Substitutions in a helical minibinder against a bacterial heme oxygenase-like protein

The target was a bacterial heme oxygenase-like protein, possibly one domain of a longer chain. Its binding site was a largely helical surface on which acidic side chains lay among nonpolar patches.

Target sequence: MPELDLEPIRELQAELDQHPLYTALRDITDLRLFMAHHVYPVWDFISLIKYLQDEVAPTRVPWLPGGDPAVRHFINQLVLEEESDAIPDAGGEIQYASHFEGYLAAMEEIDADAERPRRFLTQVAEQGVDAALYSDLVPLPARCFCETTFGFIRAGKPHMAAAALAFGREQAIPSMFRRLLAAAAIDAKRAPRFHQYLERHIHLDEDFHGPLSLRLLAALCDADAERIGEAEAAAEEAICARLRLWDGVLEAIEAAR

Starting sequence of the 63-residue minibinder: MSKRKKKYEEFRKFWRKHRELTNRELFFLYLKSGDKSFEETLEENWEIIEEEREKVKKLLKKQ

Predicted complex (target, then binder):
Amino acid sequence: MPELDLEPIRELQAELDQHPLYTALRDITDLRLFMAHHVYPVWDFISLIKYLQDEVAPTRVPWLPGGDPAVRHFINQLVLEEESDAIPDAGGEIQYASHFEGYLAAMEEIDADAERPRRFLTQVAEQGVDAALYSDLVPLPARCFCETTFGFIRAGKPHMAAAALAFGREQAIPSMFRRLLAAAAIDAKRAPRFHQYLERHIHLDEDFHGPLSLRLLAALCDADAERIGEAEAAAEEAICARLRLWDGVLEAIEAAR
Amino acid sequence: MSKRKKKYEEFRKFWRKHRELTNRELFFLYLKSGDKSFEETLEENWEIIEEEREKVKKLLKKQ
Repeated sequence: MPELDLEPIRELQAELDQHPLYTALRDITDLRLFMAHHVYPVWDFISLIKYLQDEVAPTRVPWLPGGDPAVRHFINQLVLEEESDAIPDAGGEIQYASHFEGYLAAMEEIDADAERPRRFLTQVAEQGVDAALYSDLVPLPARCFCETTFGFIRAGKPHMAAAALAFGREQAIPSMFRRLLAAAAIDAKRAPRFHQYLERHIHLDEDFHGPLSLRLLAALCDADAERIGEAEAAAEEAICARLRLWDGVLEAIEAAR
Repeated sequence: MSKRKKKYEEFRKFWRKHRELTNRELFFLYLKSGDKSFEETLEENWEIIEEEREKVKKLLKKQ
């Protein structure tokens, strides 16, 4: 385990856990606005873990054994779950979908605007991620969040991306999603796909992903003091990015009332 | 309340006021601020932010 100074990180995670957004989600209209922002972090997460996969479990040939097998297992499992999760349908038949595709289906289920994220992906494919993020398709709070994610990727410093994963995503998600499940807007009868999305992520992360994400981070820091300092700053930046995203969603909800 | 928590509270007030700044710009200002206010730090470093924005505009034209 790298010797990160965890106190500032834990303070920020506690602020995120207590964000007023969770109690502000009162009805289906609020949930649509939330999902219209949150869909972009759901999308960018796959890029973050694919970048890390390329570093610690590359798909390049010839294959050579490298690094820690538990870390290879963790990142490959994370990518499999995010890119092609196995979900039973109503008849018990297994369907395969990414968590992003499942999120779009959850948006459609409650008449949230899933068309804008689809147009965003078309623009990413045609003109690149920067052009797409700066378009009018993406709400400003979501653009800012995704810019941060791709900033970690572009830095070419995998330990920074791993810190964002460990502290800004994996450690934060179970508490955050439990808070969302408790919100008045989230009704398993009215929004069953979104409810399932939240529960799936809570279960995936409960006992397993936290320790392994820290093991991944430790491997990439390699006990290097400079990398440890960069990882600390990246963790704080990633958590602040989510706090600011939640501020922006809350503001949008309040403005629409 | 700790000094660090107070600084984060001031930073959150600042970012809510300045929705036009990216998170990378905000965190750059956070690291640069020392004992100065974030408003002073923004004013002192606006040229650097403008220069970085021009680099982004050039990247968008290349893509």

All structures and effects on binding came from computational prediction and are plausible estimates, not measurements.

In the starting model, the binder's first helix lay against target Pro8, Leu12, Cys240 and Leu243 and formed salt bridges to nearby acidic residues. The following loop and second helix gathered around target Arg244 and extended to Glu237, while the third helix reached target Asp130. Each candidate was made from the running best, initially this design, and compared with it. All substitutions were in the binder.

R4L+N23W+V56I gave a predicted loss. Binder Arg4, in the first helix, had rested on target Pro8 and paired with Glu11. Binder Asn23, in the second helix, had hydrogen-bonded to target Thr148, Arg244 and the backbone of Cys144, whereas binder Val56, in the third, had no steady contact. The candidate could not be placed reliably on the target. A bulky indole seemed a poor substitute for a small, closely engaged amide, but its effect could not be separated from the others.

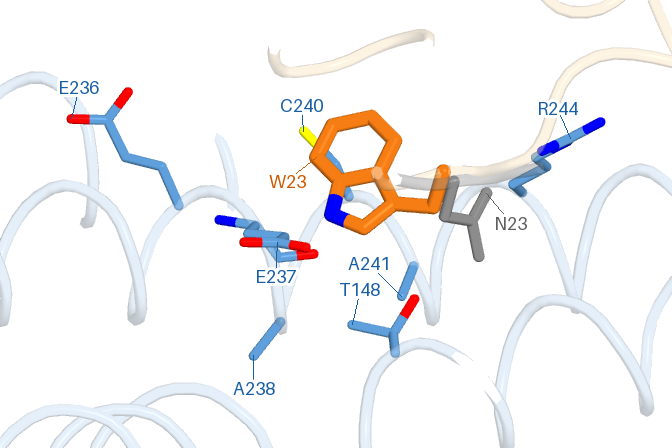
N23W near target Thr148, Ala241 and Arg244, with the old side chain in gray, the new one in orange and target residues in blue. Throughout, dashed lines are the polar contacts of just the one model drawn; the text counts only contacts that most of the models share.

R4K alone was expected to make a weaker binder. Lysine kept the positive charge that had faced target Glu11, but no dependable model of the complex emerged. Charge alone therefore appeared insufficient, perhaps because arginine's longer reach and flat guanidinium group better served Glu11 and Pro8 together.

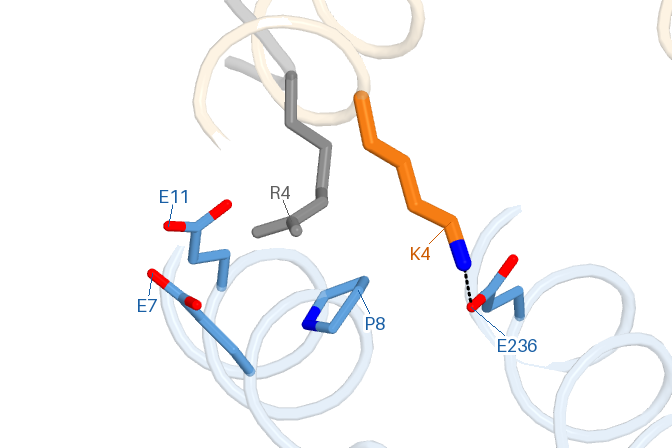
R4K beside target Glu7, Pro8 and Glu11.

A predicted loss also followed N23Q. Glutamine retained the amide but added a methylene group, and the binding arrangement became uncertain. The hydrogen bonds from binder Asn23 to target Cys144, Thr148 and Arg244 probably required the shorter side chain, an interpretation that also fitted the tryptophan candidate.

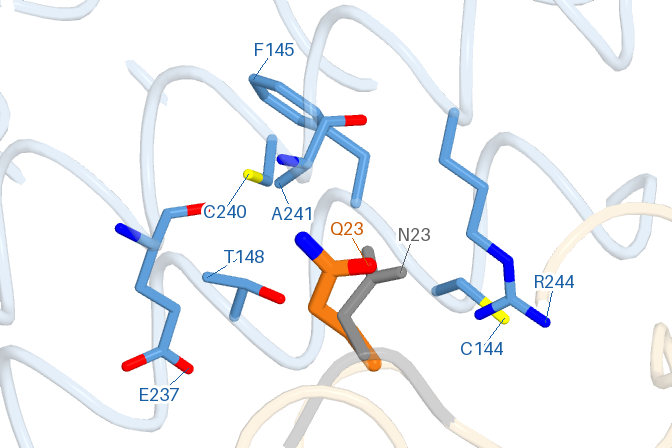
N23Q laid onto the earlier design's pose, among target Cys144, Thr148, Ala241 and Arg244.

With L26E, binding was predicted to weaken. Binder Leu26, in the second helix, had lain against target Arg244. Although glutamate can pair with arginine, the modelling supported no clear complex. Leucine may have supplied a nonpolar cover for Arg244, while a carboxylate would be costly to bury on this already acidic surface.

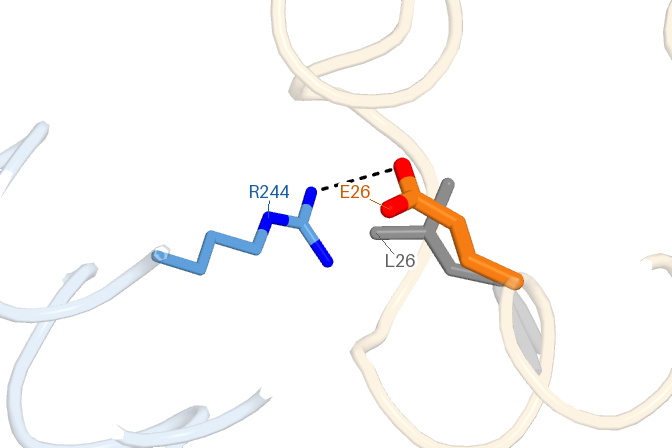
L26E next to target Arg244.

The S2D+K5V+L60E candidate was expected to be a weaker binder. Near the binder's amino terminus, Ser2 had only grazed target Glu11 and Lys5 had no consistent partner, while Leu60 in the third helix had contacted target Asp130 and Ala131. The new contacts could not be established. Each substitution made the binder's charge more negative, so poorer attraction to the acidic site was plausible, although no single change could be blamed.

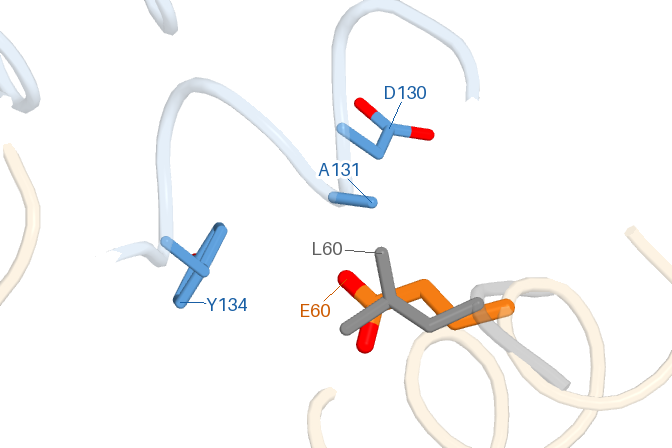
L60E superimposed on the earlier design's pose, with target Asp130, Ala131 and Tyr134.

R19Q produced a predicted loss. Binder Arg19, in the loop after the first helix, had formed a salt bridge with target Glu251 and a backbone hydrogen bond with Arg244. Neutral glutamine could not form that salt bridge. Without a trustworthy model of the complex, however, it was unclear whether the missing charge or altered loop behaviour was responsible.

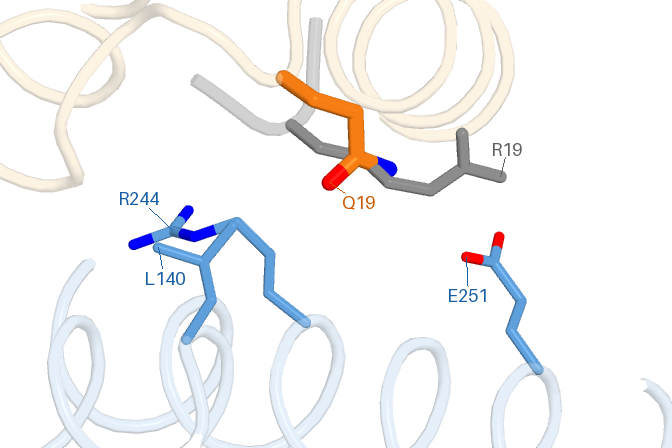
R19Q with target Leu140, Arg244 and Glu251.

For F27L, the prediction was weaker binding. Binder Phe27, in the second helix, had spread its ring across target Ala233, Glu236 and Glu237. The leucine variant found no well-defined position on the target. Being nonpolar was apparently not enough, and the broad ring may have covered the alanine and the glutamate methylene groups more fully.

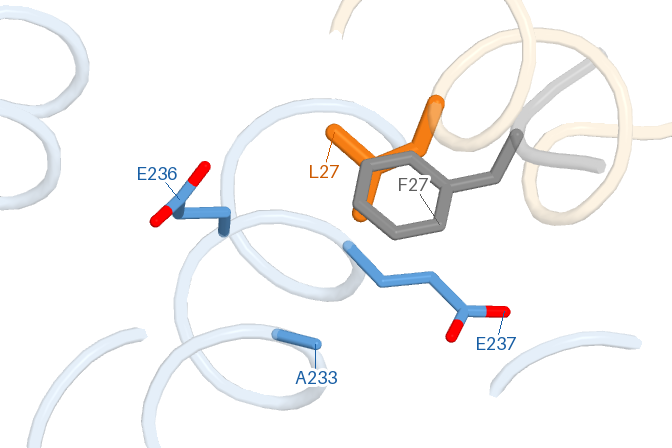
F27L against target Ala233, Glu236 and Glu237.

R4S+Y8K+T22Y led to a predicted loss. Serine removed the charge with which binder Arg4 had engaged target Glu11, and lysine replaced the first-helix ring that had rested on target Leu12. Tyrosine enlarged binder Thr22, a loop residue in marginal contact with target Tyr134, Cys144, Glu147 and Arg244. Placement of the candidate was unreliable, and any of these changes could have contributed.

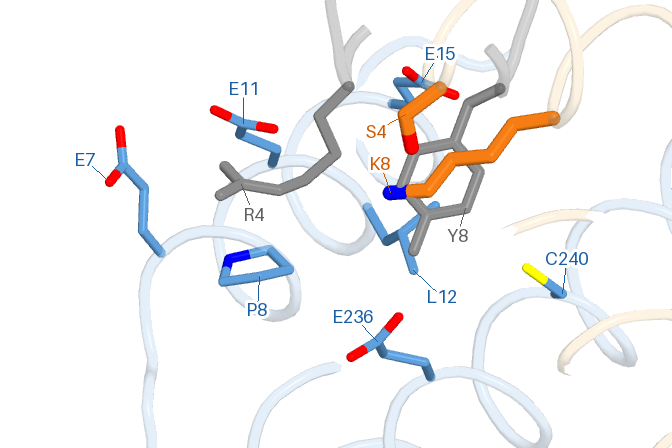
Y8K and R4S laid onto the earlier design's pose, near target Pro8, Glu11, Leu12 and Glu15.

Y8M+L21Q+T22W was likewise expected to weaken binding. Methionine offered target Leu12 a flexible chain in place of a ring. Binder Leu21 had bonded to target Arg244 through its backbone, which glutamine could in principle also do, and tryptophan added bulk at the neighbouring position. Loss of the ring and crowding of the loop were both possible causes, but the complex was too uncertain to distinguish them.

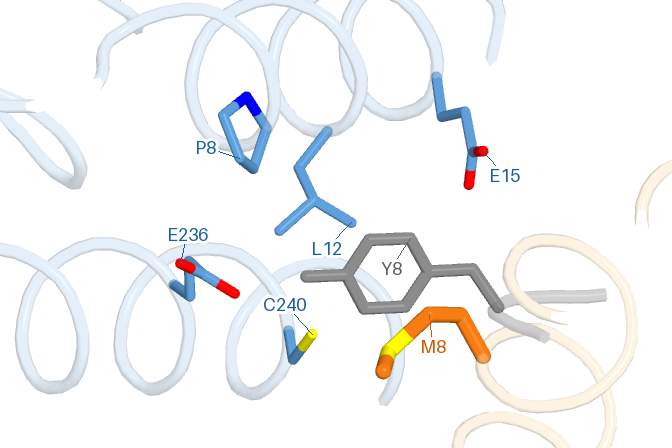
Y8M overlaid on the earlier design's pose, beside target Leu12, Glu15 and Cys240.

A loss was predicted for R12H+L26W+V56I. Binder Arg12, in the first helix, had formed salt bridges with target Glu15 and Asp247, which a shorter, mostly neutral histidine was unlikely to maintain. Tryptophan may also have been too large for the place of binder Leu26 beside target Arg244, whereas Val56 had no steady contact to lose. No credible arrangement was available to check either explanation.

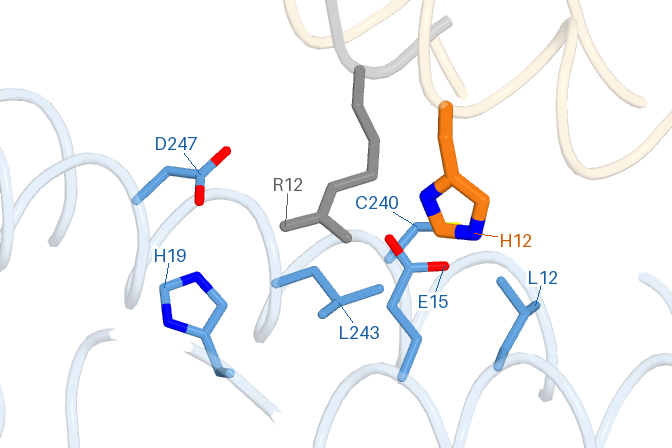
R12H near target Glu15, His19 and Asp247.

F27R was expected to give a weaker binder. Arginine might have paired with target Glu236 or Glu237, but the model did not settle on a bound position. Binder Phe27 seemed to use these glutamates as a packing surface, for which an opposite charge was no replacement.

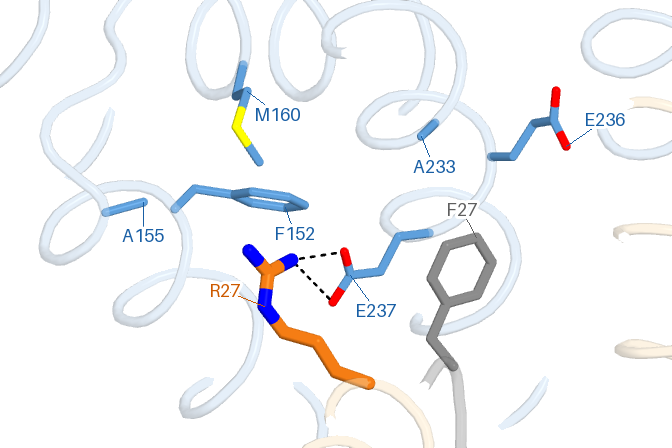
F27R with target Phe152, Ala233, Glu236 and Glu237.

F27N also brought a predicted loss, and its contacts remained unresolved. A small polar amide would leave much of the surface over target Ala233, Glu236 and Glu237 uncovered. Together with the leucine and arginine variants, this suggested a preference for a broad nonpolar ring.

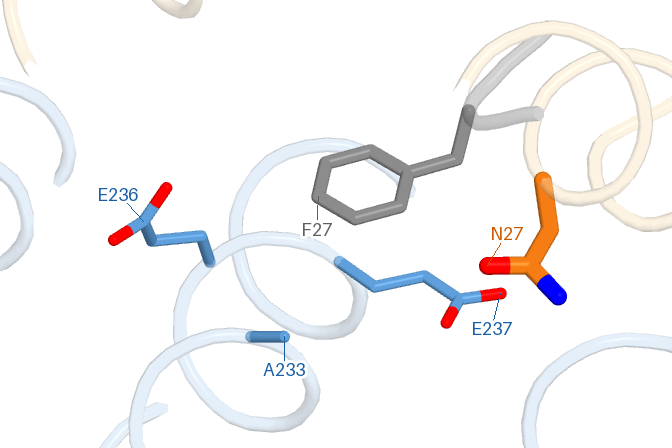
F27N facing target Ala233, Glu236 and Glu237.

The combination R12E+H18Y+F27Y was predicted to bind more weakly. Glutamate reversed the charge facing target Glu15 and Asp247. One tyrosine replaced binder His18, a loop residue whose backbone had bonded to target Arg244, and the other added a hydroxyl to the ring of binder Phe27. Charge repulsion was a reasonable suspect, but the substitutions were not tested separately and the modelled complex was doubtful. The starting design remained the running best.

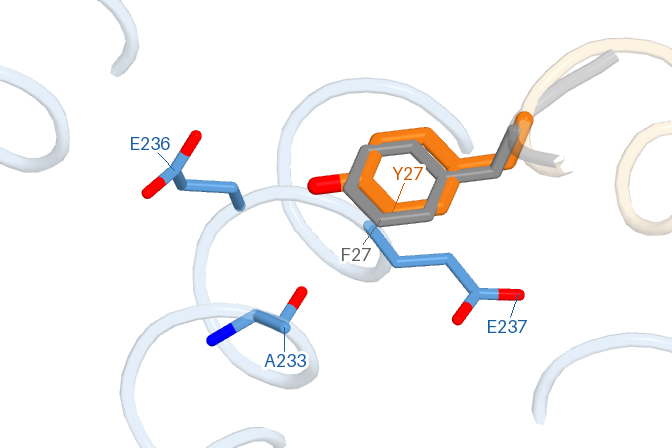
F27Y laid onto the earlier design's pose, over target Ala233, Glu236 and Glu237.

R19P gave a predicted gain and was carried forward. Binder Pro19 made only light contact with target Leu140 and Arg244, in place of arginine's salt bridge to Glu251 and backbone hydrogen bond to Arg244. The contacts thus did not explain the gain. Proline may have restricted the loop to a favourable shape, which would account for its differing from glutamine although both removed the charge.

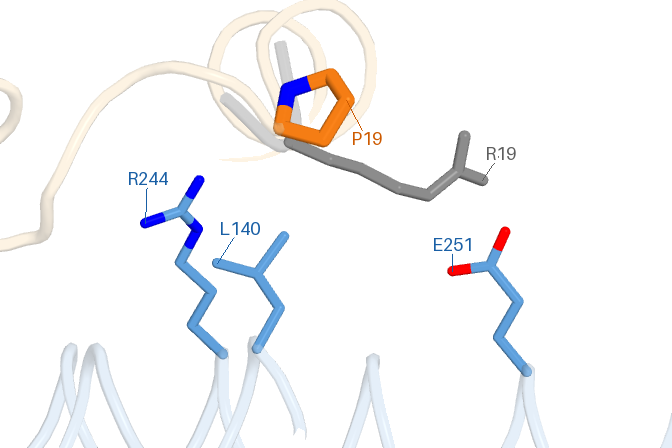
R19P with target Leu140, Arg244 and Glu251.

Adding Y8F+R24H+L60I produced a large predicted gain, and this candidate became the running best. Binder Tyr8 had contacted target Leu12 and Glu15, and Phe8 additionally reached Cys240 and Leu243, suggesting that a ring without a hydroxyl settled better into this mostly nonpolar patch. In the second helix, binder Arg24 had lain against target Thr148 and Gly151 and paired with Glu237, whereas His24 only brushed Glu237. Binder Ile60 kept leucine's contact with target Asp130 but not those with Ala131 and Tyr134. Elsewhere, binder Gln63 gained a hydrogen bond to target Asp130, and binder Asn23 lost its packing against target Cys144. Phe8 offered the most evident explanation, but no variant isolated it.

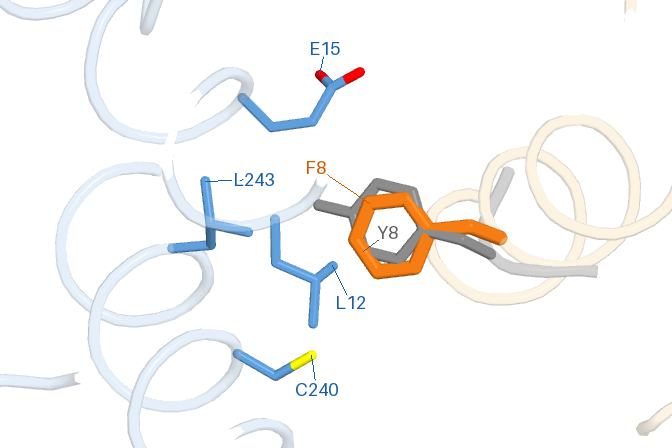
Y8F among target Leu12, Glu15, Cys240 and Leu243.

F11Y was expected to make a stronger binder and was retained in the running best. This first-helix residue lay at the edge of the interface, with only glancing contact to target Cys240 before and after, and binder Phe8 ceased to pack against that cysteine. The contacts did not account for the improvement, though a hydroxyl could suit a partly exposed position.

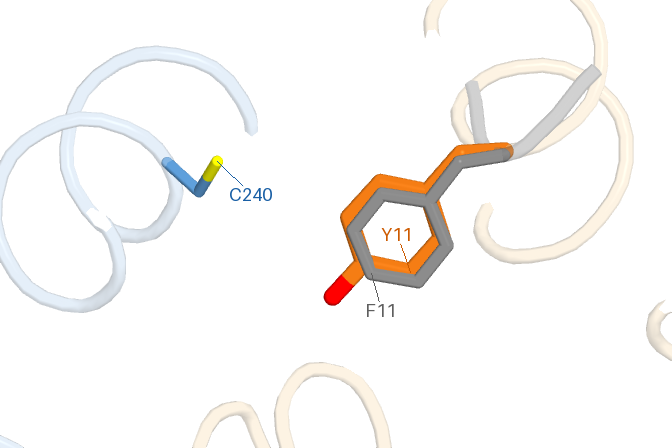
F11Y beside target Cys240.

I60R left predicted binding essentially unchanged and was not carried forward. Binder Arg60 preserved isoleucine's contact with target Asp130 and added a salt bridge to it, but also approached the like charge of target Arg154. The attraction and repulsion may have roughly cancelled.

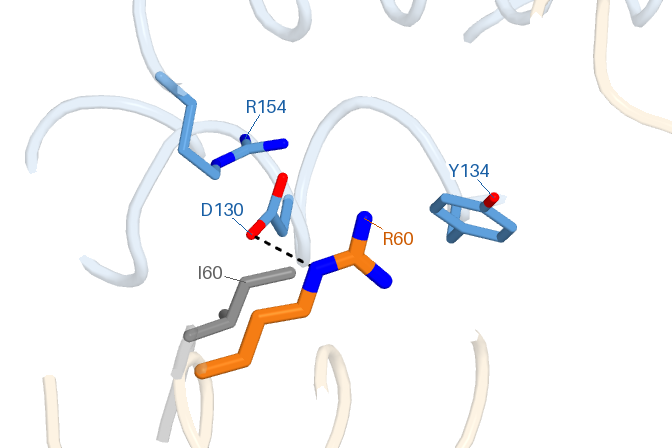
I60R near target Asp130, Tyr134 and Arg154.

H24Y caused a large predicted loss. In the model of the running best, binder His24 lay against target Glu237 and hydrogen-bonded to it. Tyr24 held no steady contact, and the binder shifted on the target. Because the long but flexible arginine had been accommodated here, the larger rigid ring of tyrosine may have been unable to fit the original arrangement.

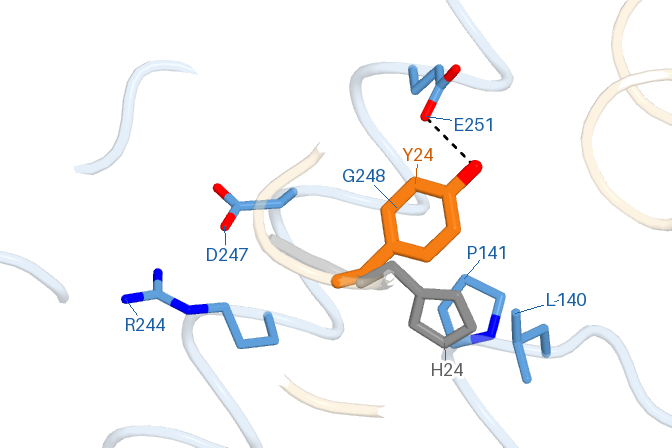
H24Y with the old binder laid onto the new pose, near target Leu140, Arg244, Asp247 and Glu251.

The best design overall carried Y8F+F11Y+R19P+R24H+L60I. Its interface was modelled with confidence, and it was expected to be a much stronger binder than the starting design.

Final sequence: MSKRKKKFEEYRKFWRKHPELTNHELFFLYLKSGDKSFEETLEENWEIIEEEREKVKKLIKKQ

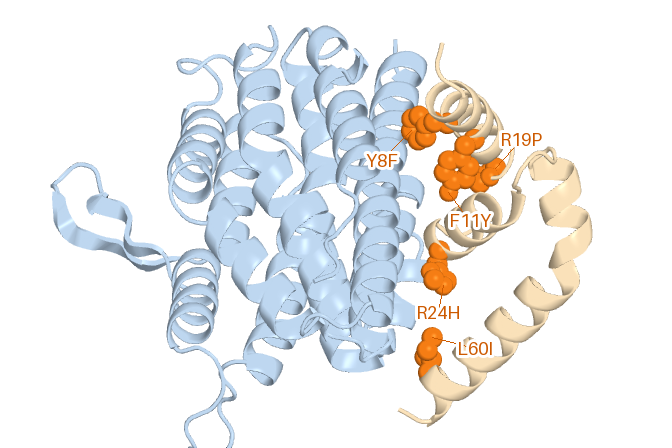
The whole final complex, with the target in pale blue, the binder in pale orange and the side chains that differ from the start as orange spheres.

Taken together, the predictions favoured a binder that surrounded target Arg244, covered the adjoining nonpolar patches and presented arginines to the acidic residues along its first helix. At the centre, binder Asn23 supplied a short amide to target Cys144, Thr148 and Arg244, while binder Leu26 and the backbones of His18 and Leu21 also held Arg244. Binder Phe8 and Phe27 provided nonpolar rings for the target surfaces around Leu12 and Ala233, respectively. Binder Arg4 paired with target Glu11, and binder Arg12 and Arg16 with target Asp247. Binder Trp15 covered target Cys240, Leu243 and Arg244, although it and Arg16 were never varied.

Around this core, the predictions favoured proline at binder position 19 and tyrosine at 11, accommodated a compact hydrogen-bonding histidine at 24, and accepted either isoleucine or arginine at 60. They argued against lengthening Asn23, exchanging Arg4 for lysine, replacing Phe27 with a nonaromatic residue, or placing glutamine at 19, tyrosine at 24 or glutamate at 26. Acidic residues at 12 and 60 and bulky rings at 22 also appeared best avoided, though that evidence came only from combined substitutions.